Side-chain swaps in an antibody Fv against the Shewanella Rho-binding antiterminator

The target was the Rho-binding antiterminator from Shewanella, or possibly one domain of it: MQSYTPINCDHHDYIELACVRGYPLIIILTDGSEVRGRALTTETRADHSEWLVVKTAVHQRSIRLDSIAKISTDIEGASFSSINLK

The starting antibody Fv was: VH: QVQLVQSGGGVVQPRRSLRLSCAASGFTFSDSDMHWVRQAPGKGLEWVAVIGSDGDKKYYADSVKGRFTVSRDNSKNTLYLQMNSLRAEDTSVYYCARTRKYDSPYVSGVHFLDTWGQGTLVTVSS VL: QPVLTQPPSASGSPGQRVTISCSGSSSNLLRSYINWYQQLPGTAPKLLIYSYDKRPSGVPDRFSGSKSGTSASLAISGLQSEDEAVYYCAAETFFDTQPFVFGGGTKLTVL

Predicted starting complex, target first:
Amino acid sequence: MQSYTPINCDHHDYIELACVRGYPLIIILTDGSEVRGRALTTETRADHSEWLVVKTAVHQRSIRLDSIAKISTDIEGASFSSINLK
Amino acid sequence: QVQLVQSGGGVVQPRRSLRLSCAASGFTFSDSDMHWVRQAPGKGLEWVAVIGSDGDKKYYADSVKGRFTVSRDNSKNTLYLQMNSLRAEDTSVYYCARTRKYDSPYVSGVHFLDTWGQGTLVTVSS
Amino acid sequence: QPVLTQPPSASGSPGQRVTISCSGSSSNLLRSYINWYQQLPGTAPKLLIYSYDKRPSGVPDRFSGSKSGTSASLAISGLQSEDEAVYYCAAETFFDTQPFVFGGGTKLTVL
Repeated sequence: MQSYTPINCDHHDYIELACVRGYPLIIILTDGSEVRGRALTTETRADHSEWLVVKTAVHQRSIRLDSIAKISTDIEGASFSSINLK
Repeated sequence: QVQLVQSGGGVVQPRRSLRLSCAASGFTFSDSDMHWVRQAPGKGLEWVAVIGSDGDKKYYADSVKGRFTVSRDNSKNTLYLQMNSLRAEDTSVYYCARTRKYDSPYVSGVHFLDTWGQGTLVTVSS
Repeated sequence: QPVLTQPPSASGSPGQRVTISCSGSSSNLLRSYINWYQQLPGTAPKLLIYSYDKRPSGVPDRFSGSKSGTSASLAISGLQSEDEAVYYCAAETFFDTQPFVFGGGTKLTVL
């Protein structure tokens, strides 16, 4: 388990935008895993790590921001189509 | 110790109704989302329905939407499936299953079905 | 039809290692966390592997799971006659109409 490293401010801004707009995201993690869901919010945990919260069908998933390699959305009119964070 | 015990199956005619029950023990039922999964004779597993832990969120496979209703009574630790307007293609063994959550250091909320009931056969025939 | 694809059958002799693959018709689904279920004849499915490679308590360590890009595998080493069963991979999705998807199943025969 690695210590949390804050992400680049510009990348954080894209994640916040996705949450405000409720974008459906495809999230690729640094280990190659994929998480899908509609962006809901970010949250800070007790160890000061920051997480992206997404909604799946009946559940929520959270992804630690520094483990995200890429986010994508295909929604029409989105401010971005994909952002590489790593 | 974790158990899901099913009841309520049987042979019914098309367009009739049947209610399945799934009684839970050995865990805090009200903390878990619950699923129904079915298996037609000689076929694979097909997801049917899910109900959230508090009973508010319900989702159905397209093949059963509008005909089946999933419900739960958390005071009785029991999950139900009301099956209306039954068709021959609904003939299956029906399983209830409990959702569990796994949290890694980097991703929380990875879900899977860890405990299954013994299955209840529903046969829809004339 | 499910988007997870498995070979319909696999076989091995006692003591050998057998690998069962799981691939998606779209790369998106297999990058979700993959679970494996064992269904012995006449019984309910039993969780064998969750989150790609995690074994629940009571599952022997000769069962292992792995991932490689958009593909997942279940490996059974030291094959035994009681391993004869149907094996299903499964993934959680974000779709309201199918929040879990199952592969078509692989019938394992022990020769």

Residues are numbered sequentially along each chain, not by an antibody scheme. All structures and binding effects described here were computed, and none was measured.

The site centred on the target's Ala57–His59 loop and the following strand, Gln60 to Arg64. Heavy-chain CDR3 paired with that strand backbone to backbone, while heavy-chain CDR2 covered target Val58. Light-chain CDR1 and CDR3 reached another target strand, around Glu34 and Arg36.

The first variant carried heavy-chain Gly109Arg, at a CDR3 glycine whose backbone hydrogen-bonded to target Arg61. It was predicted to lose a great deal of affinity relative to the starting design, which remained the running best. The Fv could not be placed reliably, perhaps because a long cationic side chain was both crowded and repelled beside target Arg61.

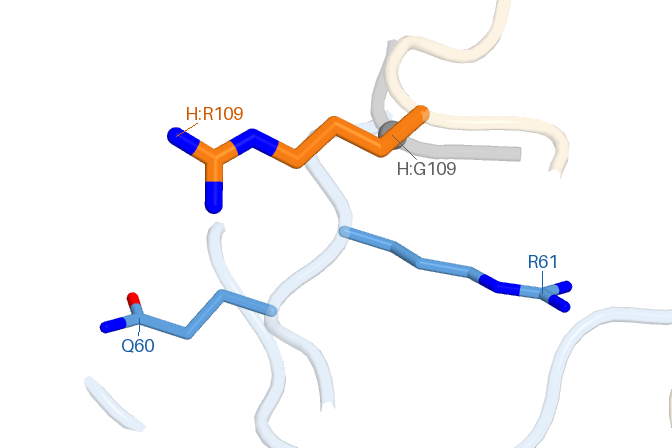
Heavy-chain Gly109Arg beside target Gln60 and Arg61, with the old side chain gray, the new one orange and target residues blue. Throughout, dashed lines are the polar contacts of just the one model drawn; the text follows the consensus of the predictions, so the two can differ.

Light-chain Glu92Tyr replaced a CDR3 carboxylate that hydrogen-bonded to target His59 and formed a salt bridge with Arg61. Modelled binding was weaker than in the running best. The tyrosine lay against target Val58 and His59, and packing appeared elsewhere, but this apparently could not repay the lost polar bonds.

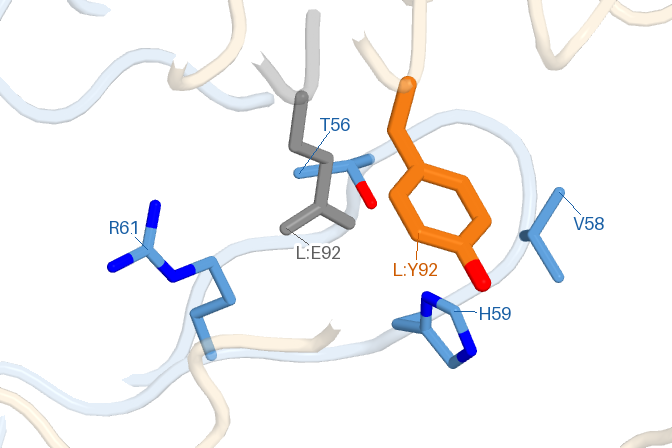
Light-chain Glu92Tyr with target Thr56, Val58, His59 and Arg61.

Heavy-chain Val50Tyr/Gly109Asp came with light-chain Thr93Leu. The valine had rested on target Val58, the glycine had bonded to Arg61, and the threonine had grazed Thr56. The complex was predicted to be looser than with the running best. No dependable pose emerged, and the loss could not be assigned to one swap.

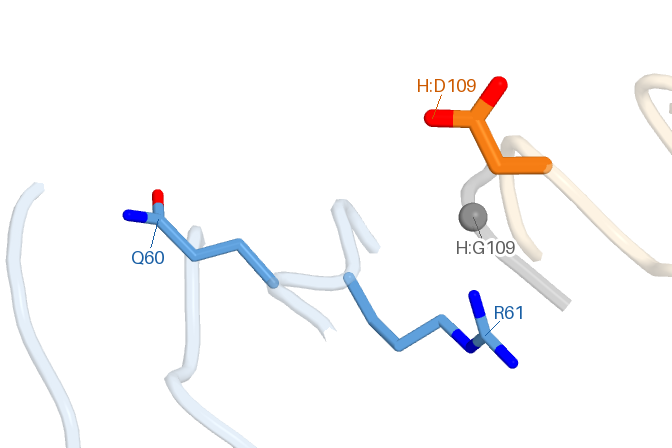
Heavy-chain Gly109Asp with target Gln60 and Arg61.

Heavy-chain His111Gln changed a CDR3 residue lying against target His59. This variant was expected to keep about the affinity of the running best, and was not adopted. Glutamine preserved the packing and hydrogen-bonded to target His59, but heavy-chain Asp33 lost its own bond to that histidine, suggesting an even trade.

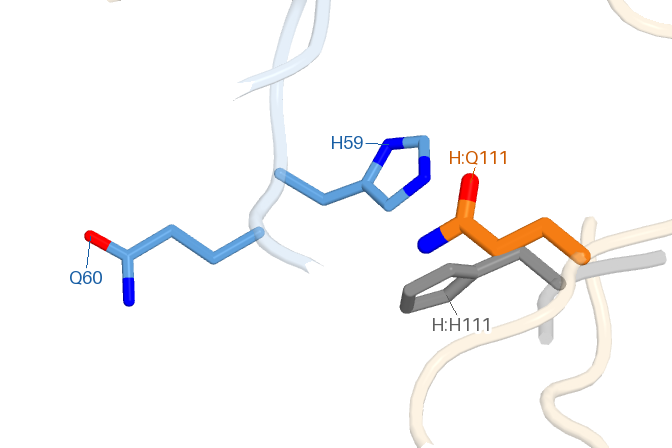
Heavy-chain His111Gln with target His59 and Gln60.

Light-chain Phe100Tyr added a hydroxyl to a CDR3 ring that had no persistent contact with the target. Computed binding was stronger, and this became the running best. The tyrosine made no lasting contact either, but heavy-chain Ser108 gained a hydrogen bond to target Ser62, and light-chain Pro99 settled against target Val58. The benefit was presumably indirect, through the seating of the loops.

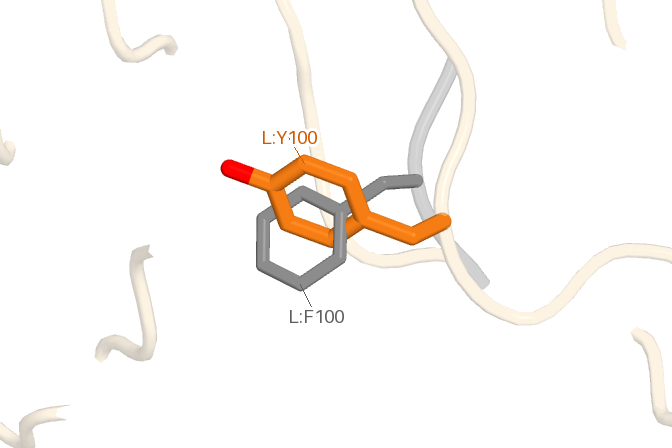
Light-chain Phe100Tyr, with no target residue near enough to draw.

Light-chain Arg31Tyr altered a CDR1 residue that lay over target Ser33 and Glu34 and paired with the latter's backbone. The modelled complex was looser than with the running best. Tyrosine only brushed target Arg36, and the newly gained bond from heavy-chain Ser108 to target Ser62 disappeared. Arginine's flexible stem probably allowed a backbone pairing that the rigid ring did not.

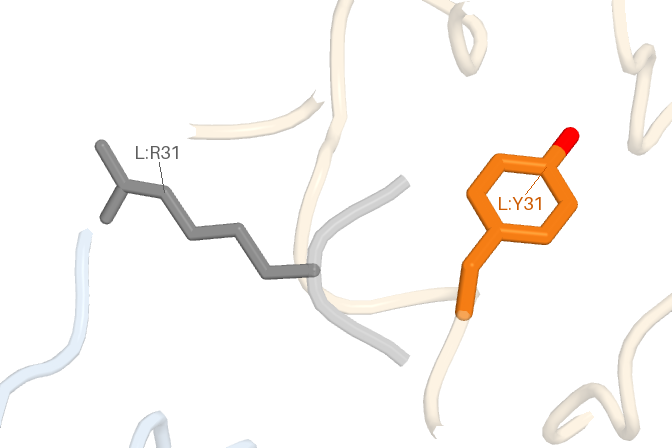
Light-chain Arg31Tyr, with the old binder laid onto the new pose and no target residue near enough to draw.

Heavy-chain Pro105Glu/His111Asn was combined with light-chain Phe94Trp, at positions that touched target Met1, His59 and Arg36, respectively. The variant was predicted to lose affinity. Yet those contacts all survived, the asparagine added a hydrogen bond to target His59, and the tryptophan reached Thr56. The contacts did not explain the loss.

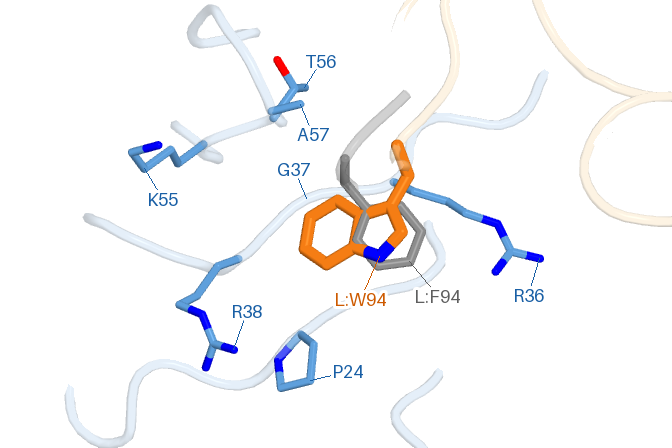
Light-chain Phe94Trp with nearby target residues, including Arg36, Gly37 and Thr56.

Heavy-chain Gly109Asn put a small amide on the residue whose backbone bonded to target Arg61. Predicted binding was far weaker than in the running best. Asparagine packed against target Gln60 and hydrogen-bonded to its backbone, but the Arg61 bond was gone. Making room for the side chain may have shifted the loop.

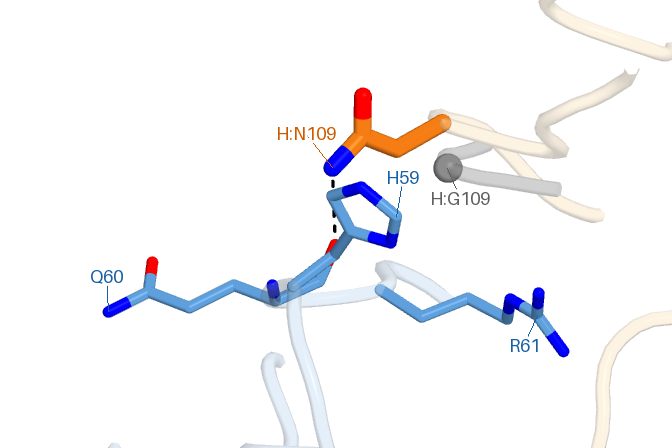
Heavy-chain Gly109Asn with target His59, Gln60 and Arg61.

Heavy-chain Gly109Leu placed a hydrophobic branch at the same contact with target Arg61. The computed complex was far looser than with the running best, and its pose was uncertain. Since leucine is neutral, bulk or the loss of glycine's backbone freedom seemed a better general explanation at this position than charge.

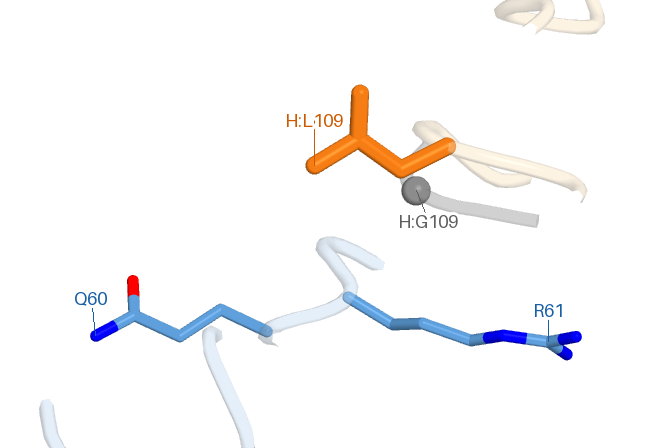
Heavy-chain Gly109Leu with target Gln60 and Arg61.

Heavy-chain Val110Tyr accompanied light-chain Tyr33Glu/Glu92Thr. The valine had skimmed target Arg61, the tyrosine had rested on target Ser33, and the glutamate had bonded to Thr56, His59 and Arg61. This variant was expected to lose much of its affinity. It gave no trustworthy pose. Removing light-chain Glu92 plausibly contributed, given its earlier single swap, though the other changes could also have mattered.

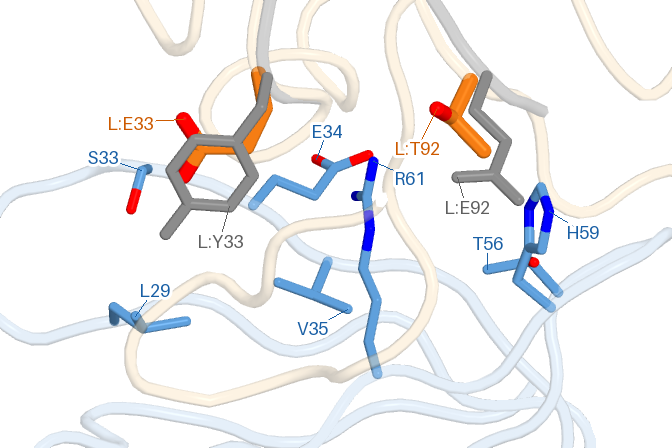
Light-chain Tyr33Glu/Glu92Thr, laid onto the earlier design's pose, with target residues including Ser33, Thr56, His59 and Arg61.

Heavy-chain Tyr59Arg replaced a CDR2 ring that touched target Val58 and hydrogen-bonded to the backbone of Ala57. Modelled binding was about as strong as in the running best, which stayed unchanged. Arginine kept the hydrogen bond, gave up the packing and came near the like charge of target Lys55. The ring itself therefore seemed dispensable.

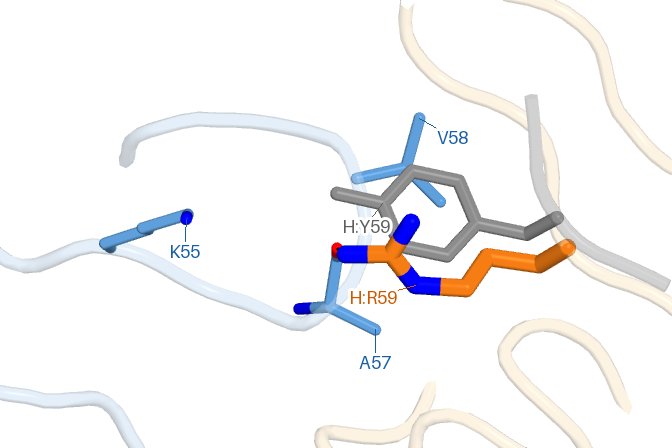
Heavy-chain Tyr59Arg with target Lys55, Ala57 and Val58.

Heavy-chain Ser108Thr/Gly109Asn came with light-chain Phe94His. The serine had hydrogen-bonded to target Arg45 and Ser62, the glycine to Arg61, and the phenylalanine had leaned on Arg36. The predicted complex was about as tight as with the running best, and the swaps were not kept. Threonine packed against target Ser62, histidine still met Arg36, and asparagine bonded to the Gln60 backbone while retaining the Arg61 bond. Since heavy-chain Gly109Asn alone had been so costly, one or both companions probably compensated.

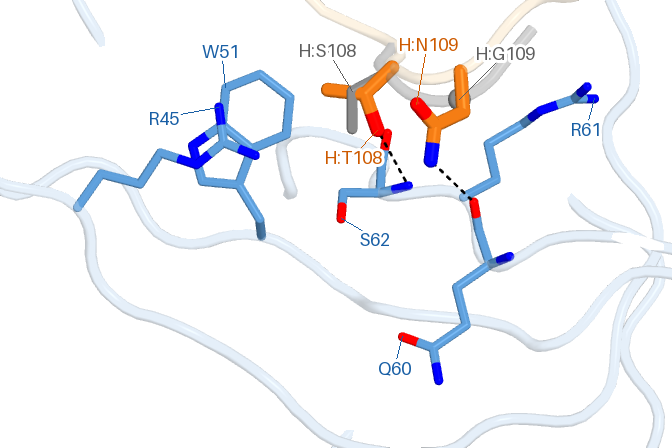
Heavy-chain Ser108Thr/Gly109Asn with target Arg45, Trp51, Gln60, Arg61 and Ser62.

Heavy-chain Ser108Thr was then made alone, at the serine bonded to target Arg45 and Ser62. The variant was predicted to gain affinity and became the running best. Threonine lost the bond to target Arg45 but kept the backbone pairing with Ser62, packed against it, and added bonds to the Ser62 backbone and to Arg61. Heavy-chain Tyr106 now touched target Met1, and heavy-chain Val107 met target Leu29 and Ile63, although light-chain Glu92 lost its salt bridge. Beta-branched residues favor extended backbones, so threonine may have steadied the strand pairing.

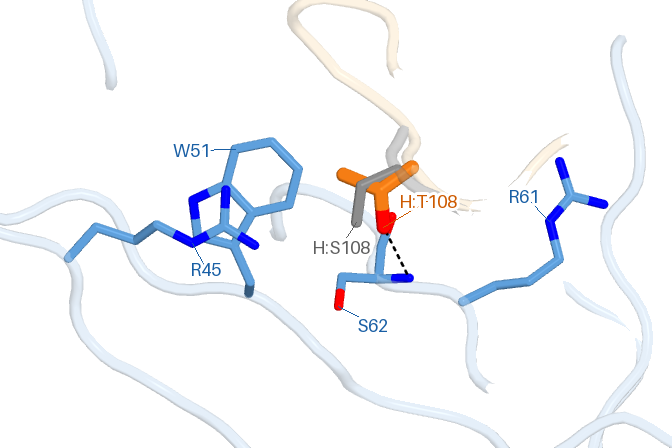
Heavy-chain Ser108Thr with target Arg45, Trp51, Arg61 and Ser62.

Heavy-chain Asp33Ser/Val110Ile/His111Tyr changed the aspartate bonded to target His59, the valine that skimmed Arg61, and the histidine lying against His59. Computed binding was stronger than in the running best, and all three swaps were carried forward. Serine kept the hydrogen bond, tyrosine kept the packing, and isoleucine had no lasting contact. The light-chain Glu92 salt bridge returned, while heavy-chain Val107 lost its new packing and heavy-chain Thr108 traded its bond to target Arg61 for another to Ser62. A better fit around target His59 was plausible, but no single swap could be credited.

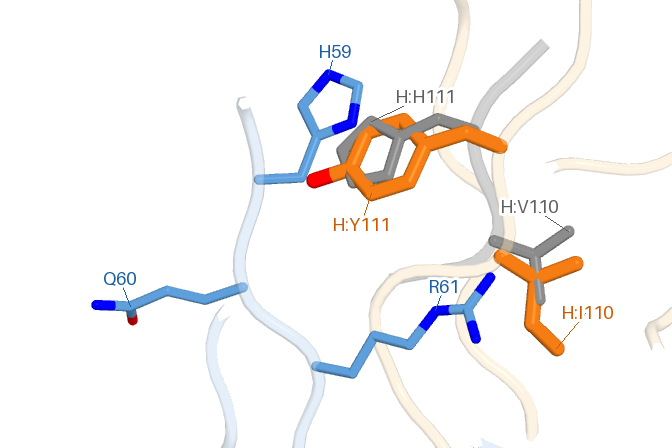
Heavy-chain Val110Ile/His111Tyr with target His59, Gln60 and Arg61.

Heavy-chain Gly109Asn was tried on this background, where the glycine backbone still bonded to target Arg61. The modelled complex was looser than with the running best. Asparagine retained that bond and reached the target Gln60 backbone, but heavy-chain Thr108 lost a hydrogen bond to target Ser62, and heavy-chain Tyr106 left target Met1. Again, the side chain seemed to fit only at a cost to the loop.

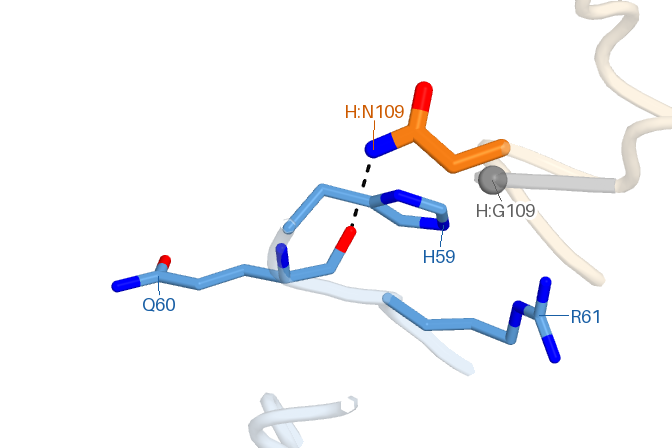
Heavy-chain Gly109Asn beside target His59, Gln60 and Arg61.

The overall best design carried heavy-chain Asp33Ser/Ser108Thr/Val110Ile/His111Tyr and light-chain Phe100Tyr, and was predicted to bind far better than the start: VH: QVQLVQSGGGVVQPRRSLRLSCAASGFTFSDSSMHWVRQAPGKGLEWVAVIGSDGDKKYYADSVKGRFTVSRDNSKNTLYLQMNSLRAEDTSVYYCARTRKYDSPYVTGIYFLDTWGQGTLVTVSS VL: QPVLTQPPSASGSPGQRVTISCSGSSSNLLRSYINWYQQLPGTAPKLLIYSYDKRPSGVPDRFSGSKSGTSASLAISGLQSEDEAVYYCAAETFFDTQPYVFGGGTKLTVL

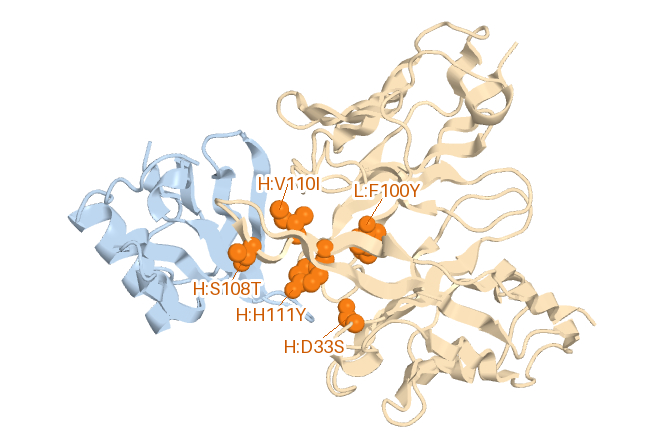
The whole final complex, with the target pale blue, the binder pale orange and side chains that differ from the start as orange spheres.

Taken together, the predictions favored a heavy-chain CDR3 laid along the target's Gln60–Arg64 strand, with heavy-chain Tyr106 pairing with target Arg64, threonine at heavy-chain 108 against target Ser62, and glycine at heavy-chain 109. Around target His59, they favored a carboxylate at light-chain 92, within reach of target Arg61. They also favored a small hydrogen-bonding serine at heavy-chain 33 and an aromatic tyrosine at 111, though only tested together with isoleucine at 110. In the light chain, arginine at 31 was preferred against target Glu34, and tyrosine at 100 despite its lack of steady contact.

The predictions argued against adding a side chain at heavy-chain 109, or putting tyrosine in place of light-chain Glu92 or Arg31. Extra contacts alone were a poor guide, since several variants gained them and still lost predicted affinity.